# Reshaping a minibinder for an HU domain-containing protein

A methionine on a loop, with its long, flexible, oily side chain, marks one end of this binding site, which continues along a largely hydrophobic helix to a strand. The target is an HU domain-containing protein from Flavobacteriales, and the binder is a 64-residue minibinder that meets it with two helices.

Target sequence: MAVQFKMIPKKNNLTSPPEVKYYPCAVSQGEVNLDDLARIVASRTTMSRPDCFGVIMALSDVIGESLANGNIVRVDNLGTFQLNLTGTPADSDAVIGKSNIKEAKINYRPSKELKNRMKKITYKRIR

Starting binder: SYSEEEKRALIRRLRRIIRRLRREVRELRNDPENAGSPETQERIKFIEQVISLLEQLIRMLRAQ

The two are predicted to dock like this:
Amino acid sequence: MAVQFKMIPKKNNLTSPPEVKYYPCAVSQGEVNLDDLARIVASRTTMSRPDCFGVIMALSDVIGESLANGNIVRVDNLGTFQLNLTGTPADSDAVIGKSNIKEAKINYRPSKELKNRMKKITYKRIR
Amino acid sequence: SYSEEEKRALIRRLRRIIRRLRREVRELRNDPENAGSPETQERIKFIEQVISLLEQLIRMLRAQ
């Protein structure tokens, strides 16, 4: 099984004359949803599909709660989750600062195991 | 979010699942026909990773 990709043209207007270069872009083959994940895990263990589904949902909820409490969340073999704040600058450090927060974004960093798996994948160009 | 009662019930369910998975690993390791096969070793490794994840989930629930 291979990751499908296309070569997509991108024009560089900073050169004279403008240059066109082609970049590899992944093309998804579909989506694996929560039901699909539960089925796969259940097929590899004695866990039932409902238990697999319930565990995945519980993990998602607990990750969210832990992040909302200001924790970095590390899930072995999957990776780490951490909040990054975006917002506007304040004129001084003397402000309360809450009004300067625009949103919290989740930053995900894959585990070493997952990154190593990605180094071994294969690719297939499609037209 | 989980109430304290819901957390206790979930932890009990997770512990039951872990006990079944540990029994499965023991049975796979003690199967004289298949214990040495690469397929059996890969399955054991996967189940042990699931157990480790469930144990982490219990720790996170208890920290809440």
């Amino acid at each position: 099984m291979a990751v499908q990709f296309k070569m997509i043209p991108k024009k560089n207007n900073l050169t004279s004359p403008p240059e066109v270069k082609y970049y590899p872009c992944a093309v998804s083959q579909g989506e694996v949803n929560l039901d699909d994940l539960a089925r796969i895990v259940a097929s590899r263990t004695t866990m039932s599909r409902p238990d697999c589904f319930g565990v995945i949902m519980a993990l998602s909820d607990v990750i969210g709660e832990s992040l909302a409490n200001g924790n970095i969340v590390r899930v072995d073999n999957l990776g780490t989750f951490q909040l990054n704040l975006t917002g506007t600058p304040a004129d001084s450090d003397a402000v309360i600062g809450k009004s300067n927060i625009k949103e919290a974004k989740i930053n995900y960093r894959p585990s070493k195991e997952l990154k190593n798996r990605m180094k071994k994948i294969t690719y297939k160009r499609i037209r | 979010s989980y109430s304290e009662e819901e957390k206790r019930a979930l932890i009990r369910r997770l512990r039951r699942i872990i006990r079944r998975l540990r029994r499965e690993v023991r049975e796979l390791r003690n199967d004289p026909e298949n214990a040495g096969s690469p397929e059996t070793q890969e399955r054991i490794k996967f189940i042990e990773q699931v157990i480790s994840l469930l144990e982490q989930l219990i720790r996170m629930l208890r920290a809440q």

Every structure and effect described here comes from computation, and none from measurement. Each round makes one or more swaps in the incumbent, the best design so far, and is judged against it.

## M to Q at position 60

Binder M60, in the second helix, rests against target V62 and I63. What happens when glutamine takes its place?

The design ranks far worse, and the model cannot place it reliably. Glutamine has similar length, but its polar amide probably suits these hydrocarbon neighbors poorly.

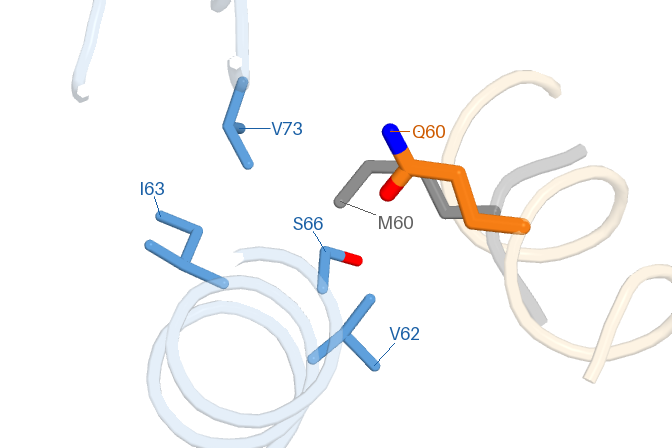
M to Q at position 60 near target V62, I63, S66 and V73, with the old side chain gray, the new one orange and target residues blue. Dashes in these pictures mark polar contacts in a single prediction; the discussion ignores those that don't recur across predictions.

## L to F at position 21, L to A at position 53

Binder L21, in the first helix, touches target M47, while binder L53, in the second, touches target L59. How does enlarging one and shrinking the other play out?

Predicted binding is much weaker, with no dependable pose. The ring may crowd target M47, or alanine may leave a gap, but the pair cannot be separated.

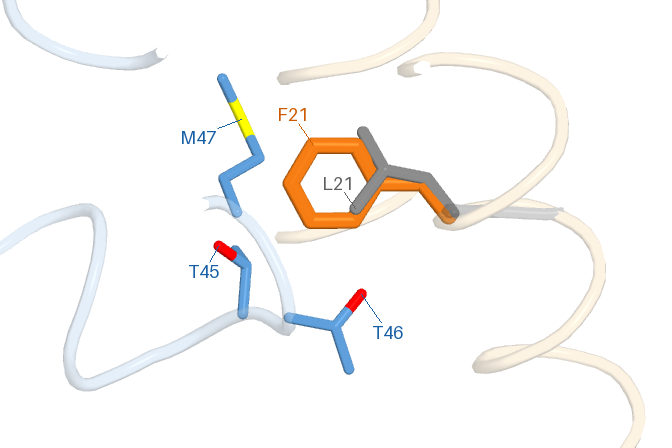
L to F at position 21, overlaid on the earlier design's pose, with target T45, T46 and M47.

## L to I at position 54, L to Y at position 57

In the second helix, binder L54 meets target V55, and binder L57 sits against target A58, L59 and V62. What do an isomer and an aromatic ring do here?

The modelled interaction gets far weaker, and the pose becomes uncertain. Tyrosine may be too bulky for its position, though this round alone cannot assign blame.

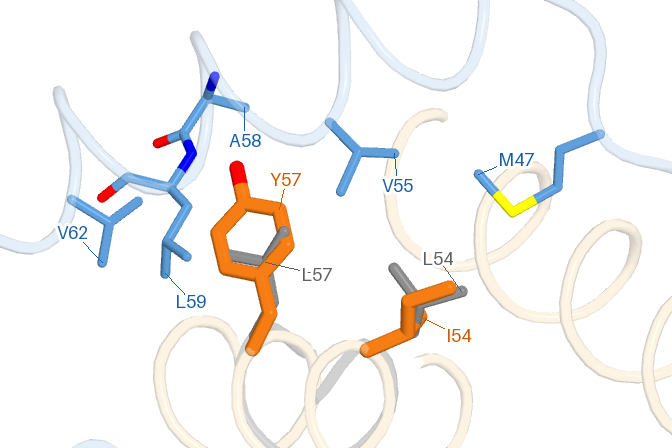
L to I at position 54 and L to Y at position 57, with target M47, V55, A58, L59 and V62.

## E to Q at position 24

Binder E24, in the first helix, lies against target T46 and hydrogen-bonds to it, backbone included. What follows from removing the charge?

The swap is predicted to boost binding and enters the incumbent. Binder Q24 keeps the backbone bond and also touches target T45. Elsewhere, binder R43 bonds to the backbone of target R44, and binder Q56 meets target V75. A neutral amide is plausibly easier to bury against this loop than a carboxylate.

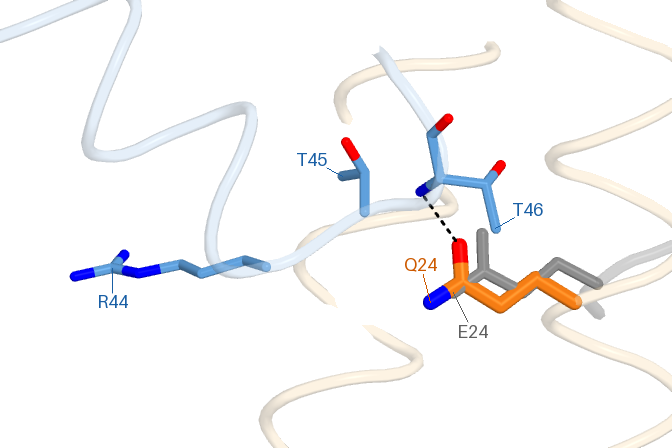
E to Q at position 24, with target R44, T45 and T46.

## F to E at position 46, L to Y at position 54

Binder F46, in the second helix, covers target V41, R44 and T45, and binder L54 touches target V55. How do an acid and a tyrosine compare?

The predicted effect is strongly negative, and no trustworthy pose emerges. Glutamate could in principle pair with target R44, but it gives up the ring's broad nonpolar face. Tyrosine may also overfill its space.

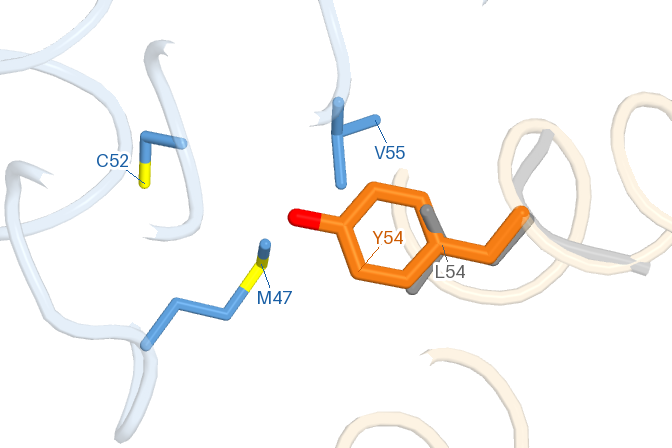
L to Y at position 54, overlaid on the earlier design's pose, with target M47, C52 and V55.

## I to V at position 47, Q to N at position 56

In the second helix, binder I47 grazes target R44 and T45. Binder Q56 touches target V75 and bonds to the backbone of target R74 and D76. What does shortening both do?

The design ranks better and becomes the incumbent. Binder V47 still only grazes, binder N56 keeps just the bond to target R74, and binder Q24 gains one to the backbone of target R44. The contacts do not clearly explain the gain or single out either swap.

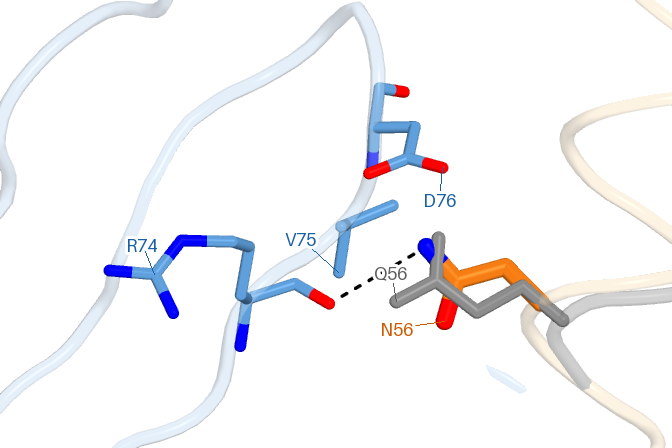
Q to N at position 56, with target R74, V75 and D76.

## Y to R at position 2, S to T at position 52

Binder Y2, in the opening loop, touches target A58, while binder S52, in the second helix, brushes target D76 and N77. What do an added charge and methyl group bring?

Predicted binding is about the same, so the incumbent stays. Binder R2 forms a salt bridge with target D61, and binder T52 settles against target D76. However, hydrogen bonds from binder S1 to target E65 and binder N56 to target R74 disappear. Gains and losses may cancel.

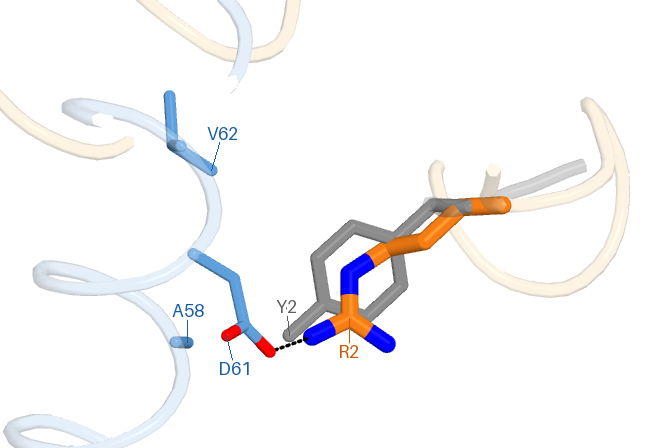
Y to R at position 2, with target A58, D61 and V62.

## R to Q at position 59

Binder R59, in the second helix, only skims target D76. Does a neutral side chain make a difference?

The ranking is essentially unchanged, and the swap is not kept. Glutamine finds no lasting partner, and binder N56 loses its bond to target R74. The arginine's charge apparently contributes little here.

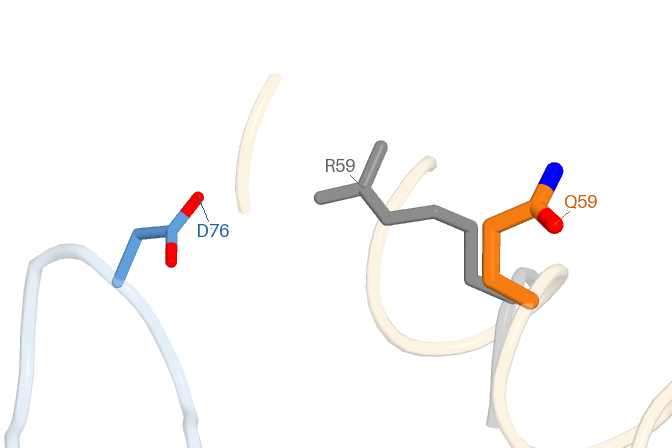
R to Q at position 59, with target D76.

## R to T at position 13, L to T at position 57

Binder R13, in the first helix, forms a salt bridge with target D51, and binder L57 contacts target A58, L59 and V62. How does threonine fare at both?

The pair is predicted to diminish binding sharply, leaving the pose unresolved. Threonine cannot form a salt bridge and offers less hydrophobic surface than leucine, so either loss could be responsible.

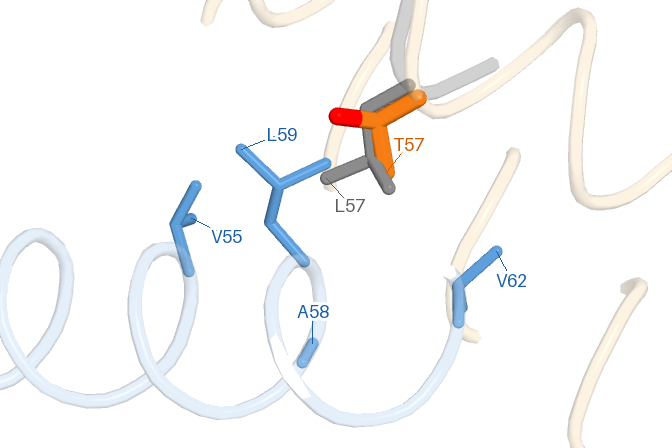
L to T at position 57, with target V55, A58, L59 and V62.

## F to S at position 46

Binder F46 spreads its ring over target V41, R44 and T45. What happens with serine there?

The design ranks far worse. Serine holds no steady contact with the target. As the only swap, it suggests that the ring's coverage of this patch matters greatly.

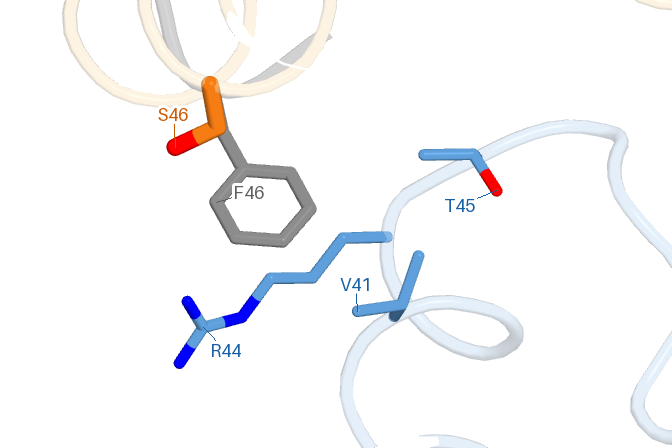
F to S at position 46, with target V41, R44 and T45.

## L to F at position 54, L to Y at position 57

Binder L54 and L57 together meet target V55, A58, L59 and V62. What is the effect of rings at both positions?

Predicted binding is far weaker, without a credible pose. Crowding against the target helix is a reasonable guess, although neither ring is tested alone.

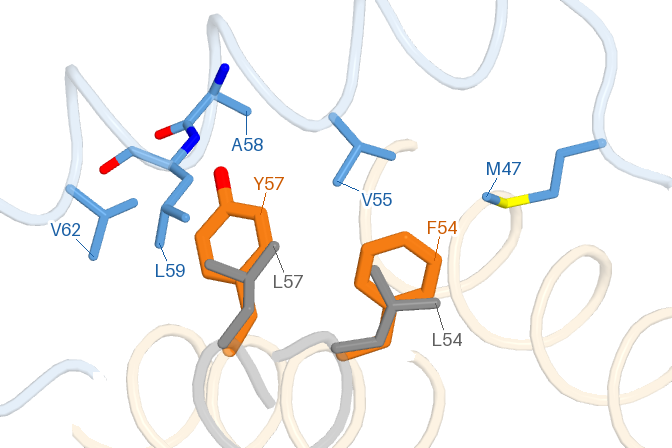
L to F at position 54 and L to Y at position 57, with target M47, V55, A58, L59 and V62.

## F to A at position 46, L to A at position 53

Binder F46 touches target V41, R44 and T45, and binder L53 touches target L59. How does the design respond to helix-friendly alanines?

The modelled interaction gets much weaker, and the binder's placement is unclear. Given the serine result, losing the ring may be enough, so the importance of binder L53 remains open.

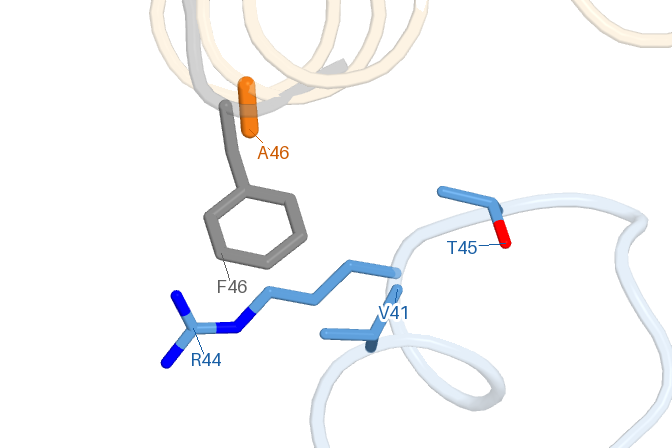
F to A at position 46, with target V41, R44 and T45.

## M to L at position 60

In the incumbent, binder M60 leans on target V62. What does a branched hydrophobic side chain change?

The predicted effect is positive, and the swap is carried forward. Binder L60 reaches target V73 as well as V62. Binder N56 shifts its backbone hydrogen bond from target R74 to D76 and nestles against target V75 and D76. Leucine's forked tip seems to fit between the target's helix and strand.

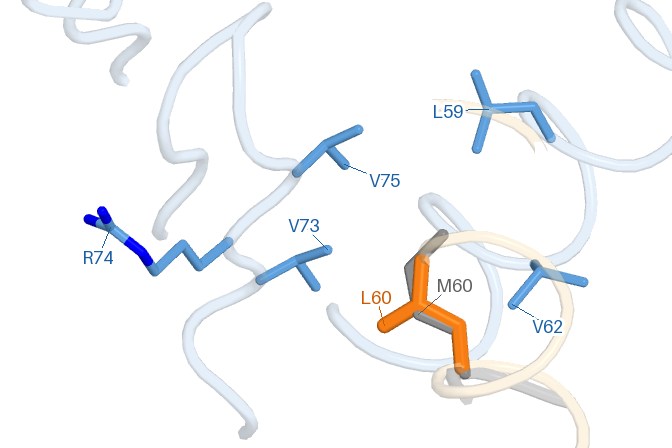
M to L at position 60, with target L59, V62, V73, R74 and V75.

## L to I at position 54, Q to L at position 64

Binder L54 touches target V55, and binder Q64, in the terminal loop, hydrogen-bonds to target E65. What comes of isoleucine and leucine here?

Predicted binding is stronger, and both swaps join the incumbent. Binder I54 adds contact with target M47, and binder L64 lies against target V62 and E65, while a salt bridge from binder K45 to target E113 is lost. Wider hydrophobic coverage may explain the gain, though neither swap is isolated. Isoleucine's presence here points to tyrosine 57 as the likelier problem in their earlier pairing.

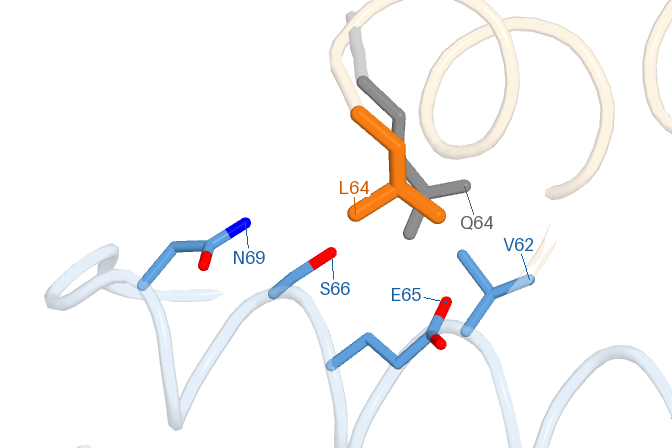
Q to L at position 64, with target V62, E65, S66 and N69.

## S to Y at position 1, L to N at position 60

Binder S1, at the chain's start, hardly reaches target E65, while binder L60 contacts target V62 and V73. What do tyrosine and asparagine do in their places?

The design ranks far worse. Binder Y1 rests on target E65, but binder N60 merely brushes target V62 and R74. Binder N56 leaves target V75 and D76 and bonds to target R74 again. The amide at position 60 is the likelier cause, echoing the glutamine result.

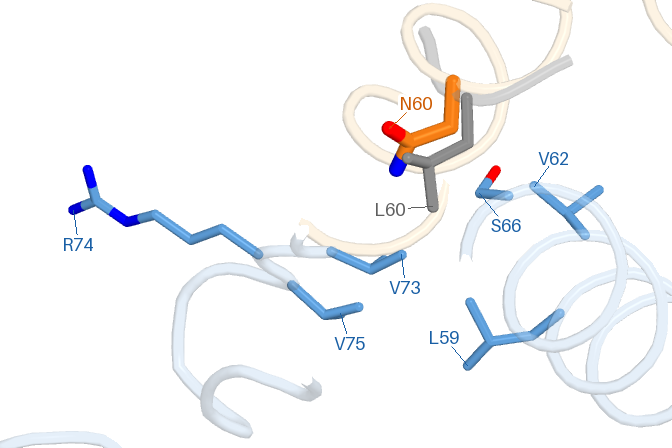
L to N at position 60, with target L59, V62, S66, V73, R74 and V75.

## L to V at position 60

Binder L60 spans target V62 and V73. How does a smaller hydrophobic residue compare?

The swap is predicted to diminish binding greatly. Valine keeps target V62 but misses V73. Binder N56 loses its contact with target V75 and its bond to D76, and binder R59 loses a bond to the backbone of target R74. Binder Y2 gains contact with target D61. Valine is probably too short, and it also favors helices less than leucine does.

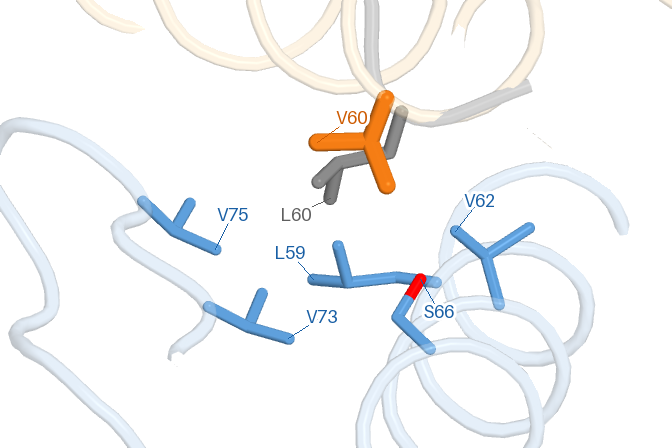
L to V at position 60, with target L59, V62, S66, V73 and V75.

## The best design and what the target wants

The best design carries binder Q24, V47, I54, N56, L60 and L64. It ranks far better than the start, and its interface is predicted with confidence.

Its sequence: SYSEEEKRALIRRLRRIIRRLRRQVRELRNDPENAGSPETQERIKFVEQVISLIENLIRLLRAL

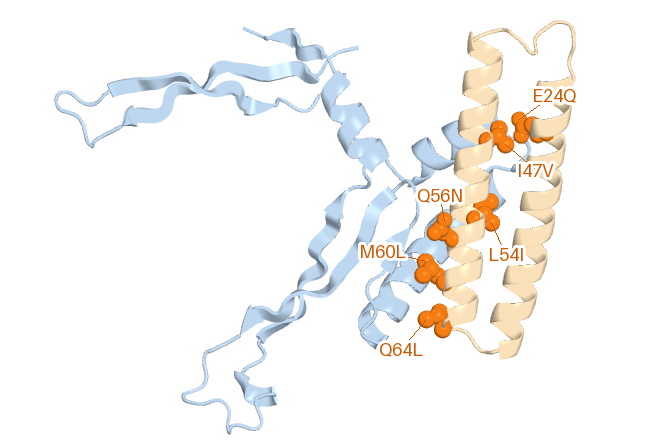
The final complex, with the target pale blue, the binder pale orange and side chains that differ from the start as orange spheres.

The predictions favor a hydrophobic face on the binder's second helix. The clearest preferences are a large ring at binder position 46, over target V41, R44 and T45, and leucine at position 60, between target V62 and V73. Binder L53, I54, L57, L61 and L64 extend that face from target M47 to V62, while binder I17 and L21 also cover target M47. Evidence for these is less direct, coming from paired swaps or contacts alone.

Around this face, the predictions favor neutral amides that bond to the target's backbone: binder Q24 at the R44 to T46 stretch and, less certainly, binder N56 at D76. Binder R13 retains its salt bridge with target D51, whereas the charge at binder position 59 appears dispensable.

They argue against small or polar replacements at binder position 46, amides or valine at 60, and probably aromatic bulk at 54 and 57.